# An antibody Fv against a Ner winged helix-turn-helix domain

The surface we are looking at is a patch of helix, with some loop and strand alongside, where hydrophobic side chains lie among acidic and basic ones. It belongs to our target, a Ner winged helix-turn-helix DNA-binding domain-containing protein from Alphaproteobacteria, and the binder covering it is an antibody Fv.

Here is the target, which may be just one domain of that protein: MARTADMVPAEIRFRLNSKGLTFADVDRAYGLKDGTARKAARQPHIDGELAIAEMLSCSPRELWPSRFGVGGKRLKPQPVKNYTDPPRLSHRQKQRAA

And here is the starting Fv: VH: QVQLQESGPGLVAPSQSLSITCTVSGFPLILHHLNWVRQPPGKGLEWLGMITNDGKTVYNSALKSRLSISKDNSKSQVFLKMNSLHTDDTARYYCARLSYGSLRYWGQGTTLTVSS VL: DIVLTQSPASLSASVGETVTITCRASGNIFYEIAWYQQKQGKSPQLLVYYTDRLADGVPSRFSGSGSGTQYSLKINSLQPEDFGSYYCQHGYSFPYTFGGGTKLEIK

In silico complex, binder last:
Amino acid sequence: MARTADMVPAEIRFRLNSKGLTFADVDRAYGLKDGTARKAARQPHIDGELAIAEMLSCSPRELWPSRFGVGGKRLKPQPVKNYTDPPRLSHRQKQRAA
Amino acid sequence: QVQLQESGPGLVAPSQSLSITCTVSGFPLILHHLNWVRQPPGKGLEWLGMITNDGKTVYNSALKSRLSISKDNSKSQVFLKMNSLHTDDTARYYCARLSYGSLRYWGQGTTLTVSS
Amino acid sequence: DIVLTQSPASLSASVGETVTITCRASGNIFYEIAWYQQKQGKSPQLLVYYTDRLADGVPSRFSGSGSGTQYSLKINSLQPEDFGSYYCQHGYSFPYTFGGGTKLEIK
């Protein structure tokens, strides 16, 4: 079952939580730096991607189709859009944070 | 330190059942997928099955009707049961922990001989 | 089931030589291949995973490559400790399967 859009971080968290797991558990299980799995859910990070996918018993391509090309090769370089989201309806604070 | 150690009966007669235990340490079973692999004398490696971090099982298609994998997370033990043994089941049996689609950590294995 | 055909089945080479072992899959395995070394009487040890990523502690003289259905393990500048058996394994789909193995003997 191929998805056409990347799974949003909230759904990834939900699936981990349904197994009794958190992003921190992924980091601990794979010896990753704190915050790596959470970061990988939002933007490209190969080690975090592989770890999350394995804990959820699926492939990284199933979670983040945009990070992989034809034939299933992980993209290098990644599309710029994979590292950033467009600003939402922006107020002064959000412009400063961006 | 990640360690896995298999223990089993060593020698069994045909038609009986095998029960092998993998005792692990250095990691909690609730976070990891555990696999069983066997190797007949002088031959290659054969994957037998896996039990996932949350307890689901997947088996080698050819052996599925004879295999059962289970675990006890609190005792840090994974169990392999195989019924209706025959001499072709003579092999060294390994447990191994999955990491990134590959078997990163292996036990030393335990030898099973099926002989009358 | 995906069948891995590994070649050669056996290989003799001298210390200092470079050798390549190949693994052909019966269907696309999308880079989800691992390579193991097994010394006689010992458990297999992971060398390479996800096509070309070295496991911790593995010397840089080992390297992996490939795509689709064709993958290779290369060992540069063979050392005496490299003799033994080598296996490829895919983790793309169940069941996981291994190649038939390559026995590397050092002359």

Binder residues are labelled HC for heavy chain or LC for light chain, and are numbered sequentially along each chain rather than by an antibody scheme. Every structure and binding outcome you will see is a computational estimate, and none has been measured.

At the start, the heavy chain lies over the target's Ala29, Tyr30, Leu50, Ala51, Glu54 and Met55. The light chain also meets Leu50, and reaches the target's Asp47, Arg61 and the stretch from Gly71 to Lys73. We compare each variant with the reference, meaning the best design so far.

## 1. HC Tyr100Leu

The HC Tyr100Leu variant is predicted to be a much stronger binder than the starting design. In CDR-H3, the tyrosine rests against the target's Tyr30, Leu50 and Ala51, while its backbone hydrogen-bonds to Glu54. Leucine keeps all of that and adds the target's Asp47.

Now look at the light chain. LC Tyr49, a framework residue, gains a hydrogen bond to the target's Asp47 and contact with Leu50, and LC Tyr50 meets the target's Ile46. HC Leu31, meanwhile, lets go of the target's Asp25 and Ala29. My reading is that a compact aliphatic side chain fits this hydrophobic spot and lets the light chain settle closer. This becomes our reference.

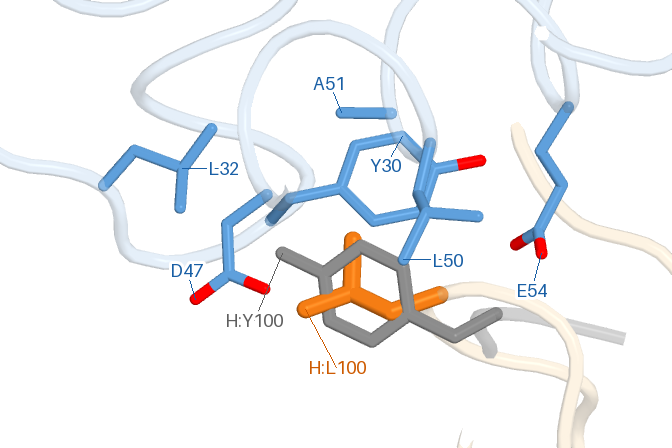
HC Tyr100Leu with target Tyr30, Asp47, Leu50, Ala51 and Glu54, showing the old side chain in gray, the new one in orange and target residues in blue. Each close-up shows one of several predicted models, with close polar atoms joined by dashes; the discussion ignores those that don't recur across predictions.

## 2. HC Leu98Ile

What HC Leu98Ile produces, in the prediction, is much weaker binding. Both side chains at this CDR-H3 position lie against the target's Glu54. Elsewhere, LC Tyr50 picks up the target's Arg74 and LC Tyr31 loses Gly72, which hardly explains so large a drop. Isoleucine branches closer to the backbone and may strain the loop, but that is conjecture. We keep leucine.

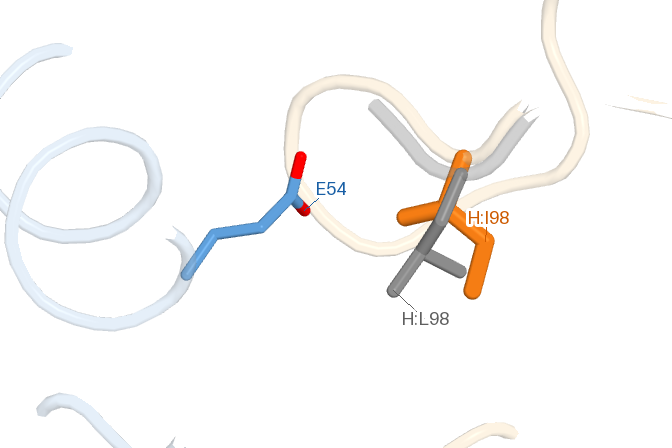
HC Leu98Ile beside target Glu54.

## 3. LC Tyr50Phe

With LC Tyr50Phe, predicted target engagement is comparable to the reference. The CDR-L2 tyrosine sits against the target's Ile46 and Leu50, and phenylalanine does the same while also touching Arg74. Nearby, LC Tyr31 trades the target's Gly72 for Arg74. The hydroxyl seems dispensable, as you might expect beside aliphatic partners. With nothing gained overall, the tyrosine stays.

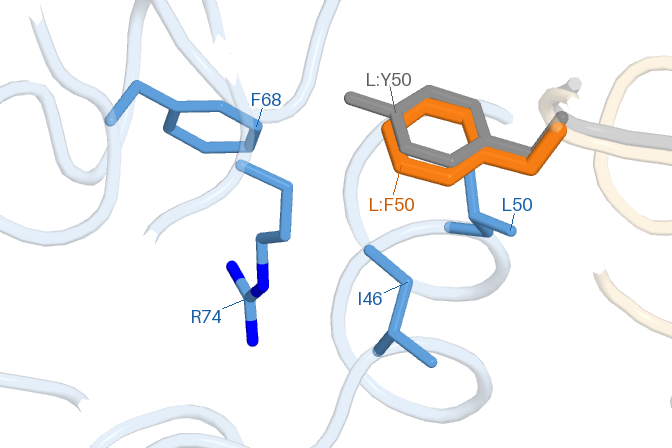
LC Tyr50Phe with target Ile46, Leu50, Phe68 and Arg74.

## 4. HC His32Tyr/Leu100Tyr

The HC His32Tyr/Leu100Tyr variant is expected to bind far more weakly than the reference. In CDR-H1, the new tyrosine preserves the histidine's contact with the target's Ala29, including a hydrogen bond to its backbone, but loses Tyr30. HC Tyr100 gives up the target's Asp47, and the light-chain contacts that arrived with leucine disappear.

That looks like our first variant run backwards, although this pair alone cannot tell us what each mutation costs. Neither is kept.

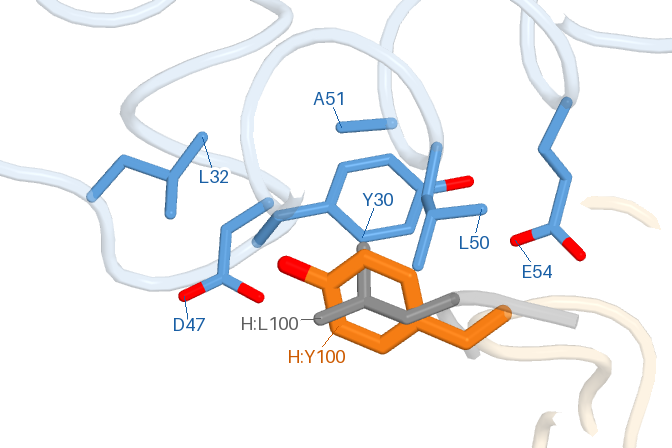
HC Leu100Tyr, one mutation of the pair, with target Tyr30, Asp47, Leu50, Ala51 and Glu54.

## 5. LC Arg53Tyr

What LC Arg53Tyr gives us is essentially unaltered predicted binding. The CDR-L2 arginine touches the target's Ile46 and forms a salt bridge with Asp47. Tyrosine gives up the bridge, stays on Ile46 and reaches Arg74 and Lys76, while LC Tyr50 slips off the target's Leu50. Perhaps the new packing offsets those losses, or perhaps the bridge is worth little. We stay with arginine.

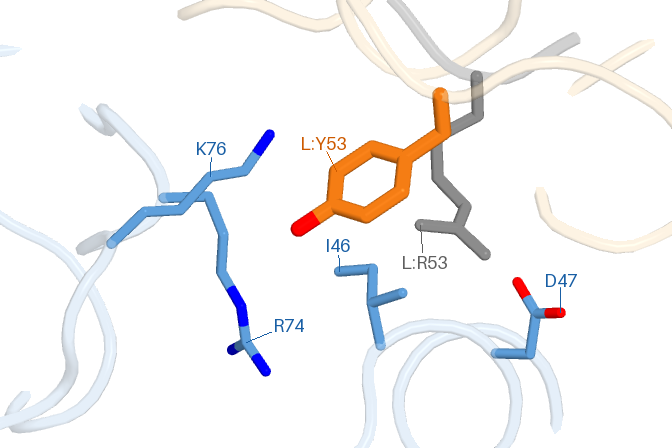
LC Arg53Tyr with target Ile46, Asp47, Arg74 and Lys76.

## 6. LC Phe30Ala

For LC Phe30Ala, modelled engagement of the target improves on the reference. The CDR-L1 phenylalanine spans the target's Arg61, Gly71 and Gly72, whereas alanine touches only Gly72. LC Tyr92 now takes over at Arg61, HC His33 gains packing against the target's Glu54, and LC Tyr31 leaves Gly72.

Why might a smaller side chain help? An arginine and a pair of glycines offer no real hydrophobic pocket, so the ring may have been obstructing its neighbours more than contributing. We carry the alanine forward in a new reference.

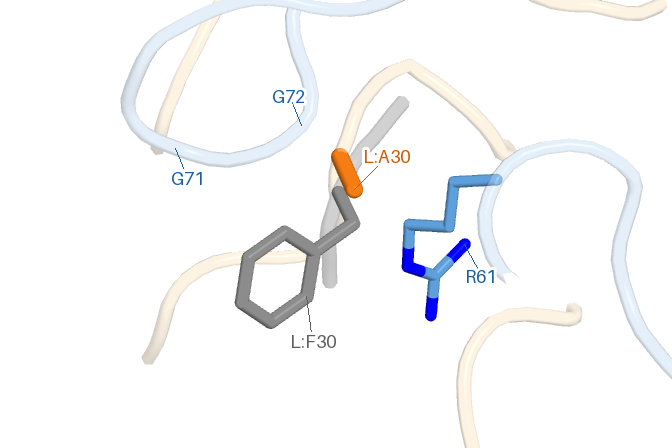
LC Phe30Ala with target Arg61, Gly71 and Gly72.

## 7. LC Tyr50Asp

The LC Tyr50Asp variant is a far weaker binder than the reference in the model. Aspartate still touches the target's Ile46 but no longer reaches Leu50, and HC His33 loses its packing on the target's Glu54.

Remember that phenylalanine is tolerated here, and that the Leu50 contact also lapses with LC Arg53Tyr at no evident cost. So the likelier problem is replacing a ring with a short, charged group that gives up water beside a hydrophobic surface. The tyrosine remains.

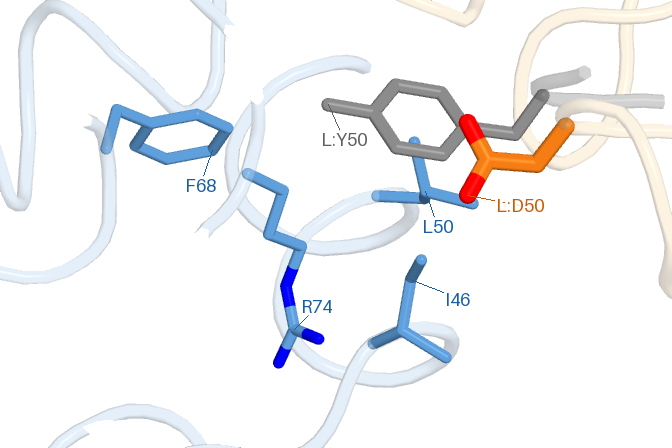
LC Tyr50Asp with target Ile46, Leu50, Phe68 and Arg74.

## 8. LC Tyr31Ile

What comes of LC Tyr31Ile is about the same computed binding. In the current reference, this CDR-L1 tyrosine lies along the target's Lys73 and Arg74, while isoleucine only grazes Arg74. Losing that packing has little effect, which suggests the ring earns little against these long, flexible, basic side chains. The reference is unchanged.

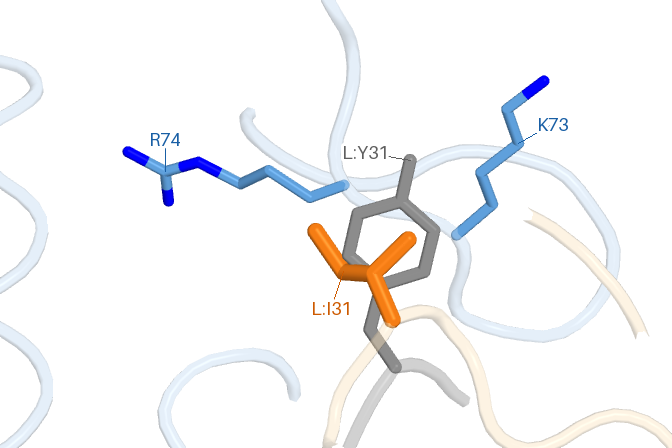
LC Tyr31Ile with target Lys73 and Arg74.

## 9. LC Gly91Thr

With LC Gly91Thr, expected engagement stays level with the reference. Neither glycine nor threonine makes a lasting contact with the target from this CDR-L3 position. There is apparently room for a small side chain but nothing for it to hold, and we keep glycine.

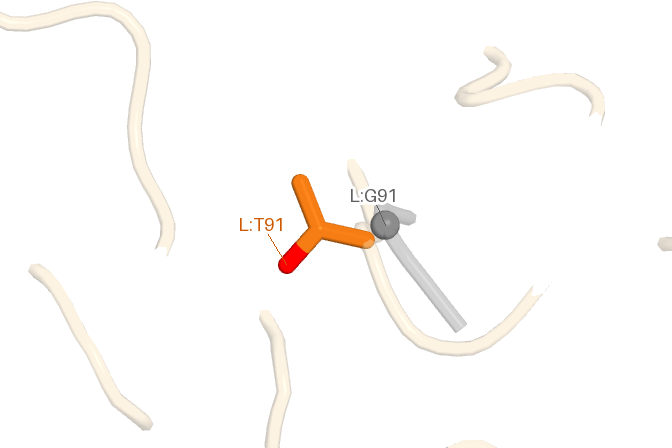
LC Gly91Thr, with no target residue near enough to be drawn.

## 10. HC Leu98Gly with LC Tyr31Lys

The variant combining HC Leu98Gly and LC Tyr31Lys is predicted to bind much more weakly than the reference. Beforehand, the leucine rests on the target's Glu54 and the tyrosine on Lys73 and Arg74. Afterwards, the complex cannot be placed with any confidence, so we have no new contacts to read.

Glycine could loosen CDR-H3, and lysine brings a positive charge toward a positive patch. Either or both could be responsible, and we take neither forward.

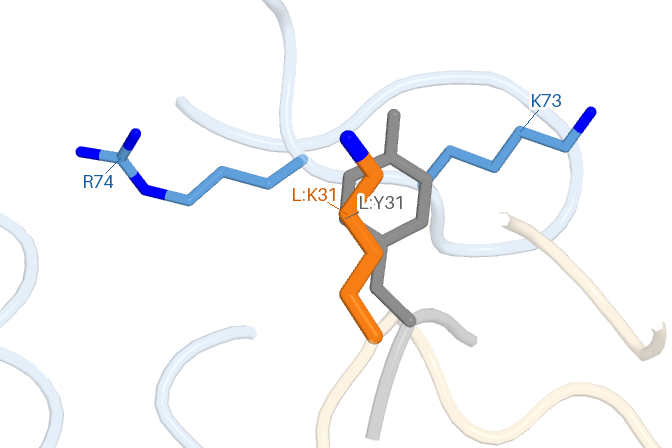
LC Tyr31Lys, one mutation of the pair, with target Lys73 and Arg74.

## 11. HC Asp54Glu

What HC Asp54Glu yields is no real change in predicted binding. The CDR-H2 aspartate only brushes the target's Lys19, and the longer glutamate forms a salt bridge with it. An ion pair at the edge of an interface often gains little over leaving both charges in water, and that may be the case here. The aspartate stays.

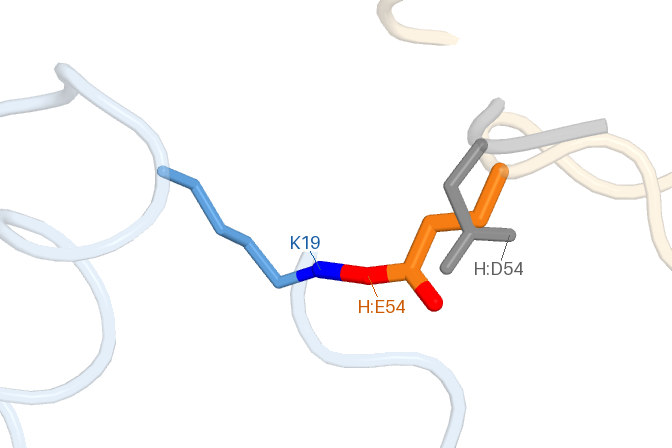
HC Asp54Glu beside target Lys19.

## 12. HC Leu100Trp

With HC Leu100Trp, computed engagement falls far below the reference. Tryptophan keeps all of the leucine's partners and adds the target's Leu32, and HC Asn53 and HC Asp54 gain polar contacts with the target's Lys19.

But watch the neighbours. LC Tyr49 loses both its hydrogen bond and its packing with the target's Asp47, and HC His32 comes off the target's Tyr30. The bulky indole seems to make its own contacts at their expense. We keep leucine.

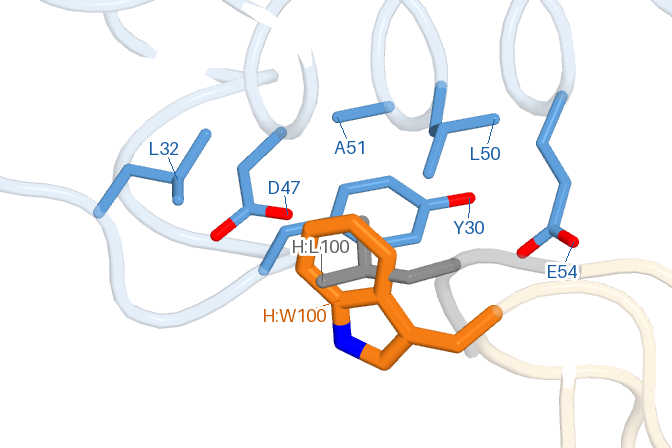
HC Leu100Trp with target Tyr30, Leu32, Asp47, Leu50, Ala51 and Glu54.

## 13. HC His33Pro

The HC His33Pro variant is modelled as a much weaker binder than the reference. The CDR-H1 histidine lies against the target's Glu54 and hydrogen-bonds to its backbone, whereas proline makes no stable contact. HC Asn53 picks up a bond to that backbone and HC Asp54 bonds to the target's Ser57, while LC Tyr50 loses the target's Leu50.

Those new bonds apparently do not compensate. Proline cannot donate a hydrogen bond and may also reshape the loop, so we cannot separate the two effects. The histidine stays.

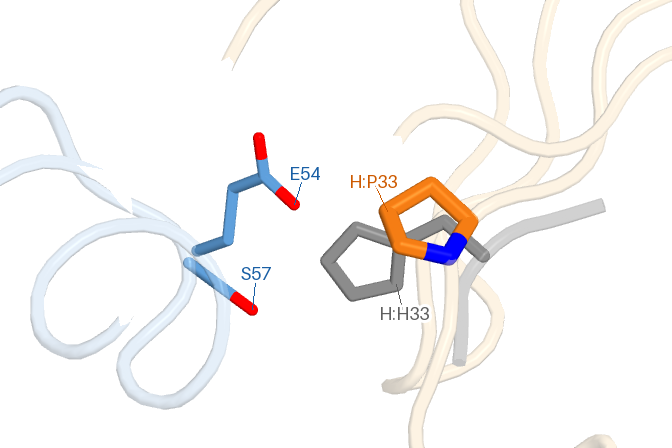
HC His33Pro with target Glu54 and Ser57.

## 14. HC Leu100Tyr

What HC Leu100Tyr produces on its own is far weaker predicted binding. Tyrosine holds the target's Tyr30, Leu50, Ala51 and Glu54 but loses Asp47. As with tryptophan, LC Tyr49 loses its hydrogen bond to Asp47 and HC His32 leaves Tyr30, even as HC Asp54 gains a salt bridge to the target's Lys19.

This mutation could therefore account for the drop in variant 4, leaving HC His32Tyr unresolved. And since tryptophan does touch Asp47, leucine's advantage probably lies in leaving room for its neighbours. The reference stands.

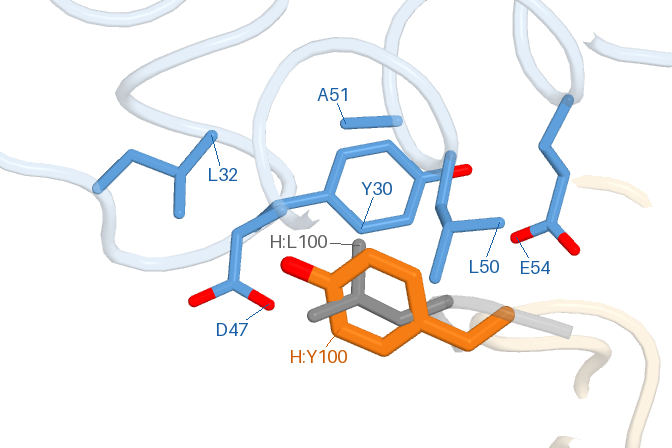
HC Leu100Tyr with target Tyr30, Asp47, Leu50, Ala51 and Glu54.

## 15. HC Gly101Asn with LC Tyr31Glu

With HC Gly101Asn and LC Tyr31Glu together, predicted engagement is better than the reference. In CDR-H3, asparagine makes the same backbone hydrogen bond to the target's Glu54 that glycine does. In CDR-L1, glutamate gives up the tyrosine's contact with the target's Arg74, stays against Lys73 and forms a salt bridge with it.

Matching the charge of this basic patch is an appealing explanation, and it fits the neutral result with isoleucine and the poor one with the lysine pair. But asparagine could also be steadying its loop, and neither mutation is tested alone. We carry both forward.

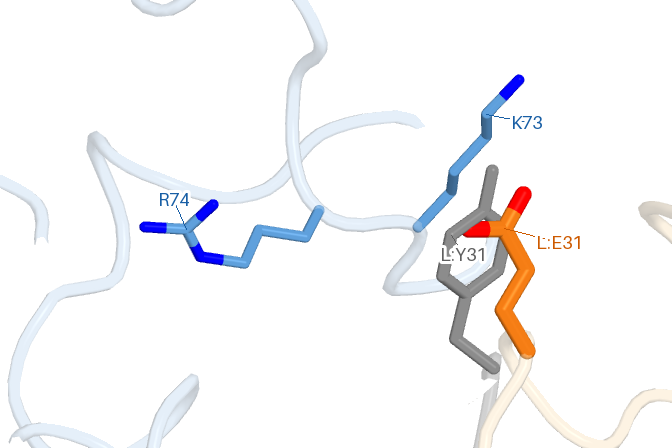
LC Tyr31Glu, one mutation of the pair, with target Lys73 and Arg74.

## What this target wants

That variant is our best overall, carrying HC Tyr100Leu/Gly101Asn and LC Phe30Ala/Tyr31Glu. Its interface is modelled with confidence, and it is predicted to bind far better than the starting Fv.

Here is its sequence: VH: QVQLQESGPGLVAPSQSLSITCTVSGFPLILHHLNWVRQPPGKGLEWLGMITNDGKTVYNSALKSRLSISKDNSKSQVFLKMNSLHTDDTARYYCARLSLNSLRYWGQGTTLTVSS VL: DIVLTQSPASLSASVGETVTITCRASGNIAEEIAWYQQKQGKSPQLLVYYTDRLADGVPSRFSGSGSGTQYSLKINSLQPEDFGSYYCQHGYSFPYTFGGGTKLEIK

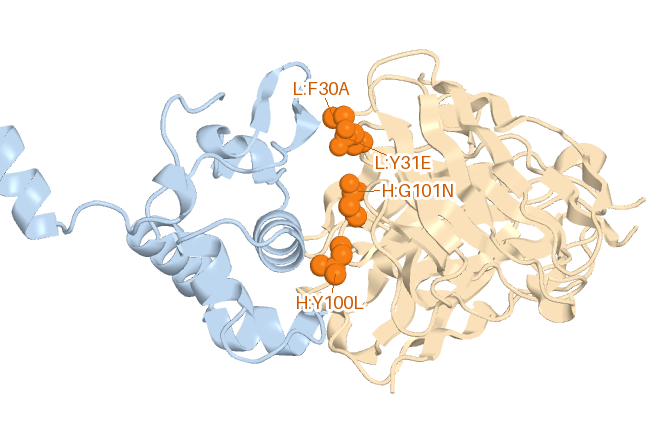
The whole final complex, with the target in pale blue, the binder in pale orange and the side chains that differ from the start as orange spheres.

The predictions favor an interface centred on the target's helical face. They favor leucine at HC 100, against the target's Tyr30, Leu50 and Ala51, with room for LC Tyr49 to bond to Asp47. Around the target's Glu54, they favor leucine at HC 98 and histidine at HC 33, alongside backbone hydrogen bonds from HC 99 to 101. Against the target's Ile46 and Leu50, they favor an aromatic ring at LC 50, with or without a hydroxyl.

Toward the basic edge, they favor a small side chain at LC 30 and, as a pair, glutamate at LC 31 with asparagine at HC 101. The mutations tried at LC 53, LC 91 and HC 54 make little predicted difference.

What they steer us away from is a large aromatic at HC 100, isoleucine at HC 98, proline at HC 33, aspartate at LC 50, and glycine at HC 98 combined with lysine at LC 31. Above all, they favor a side chain that fits among its neighbours over one that simply touches more of the target.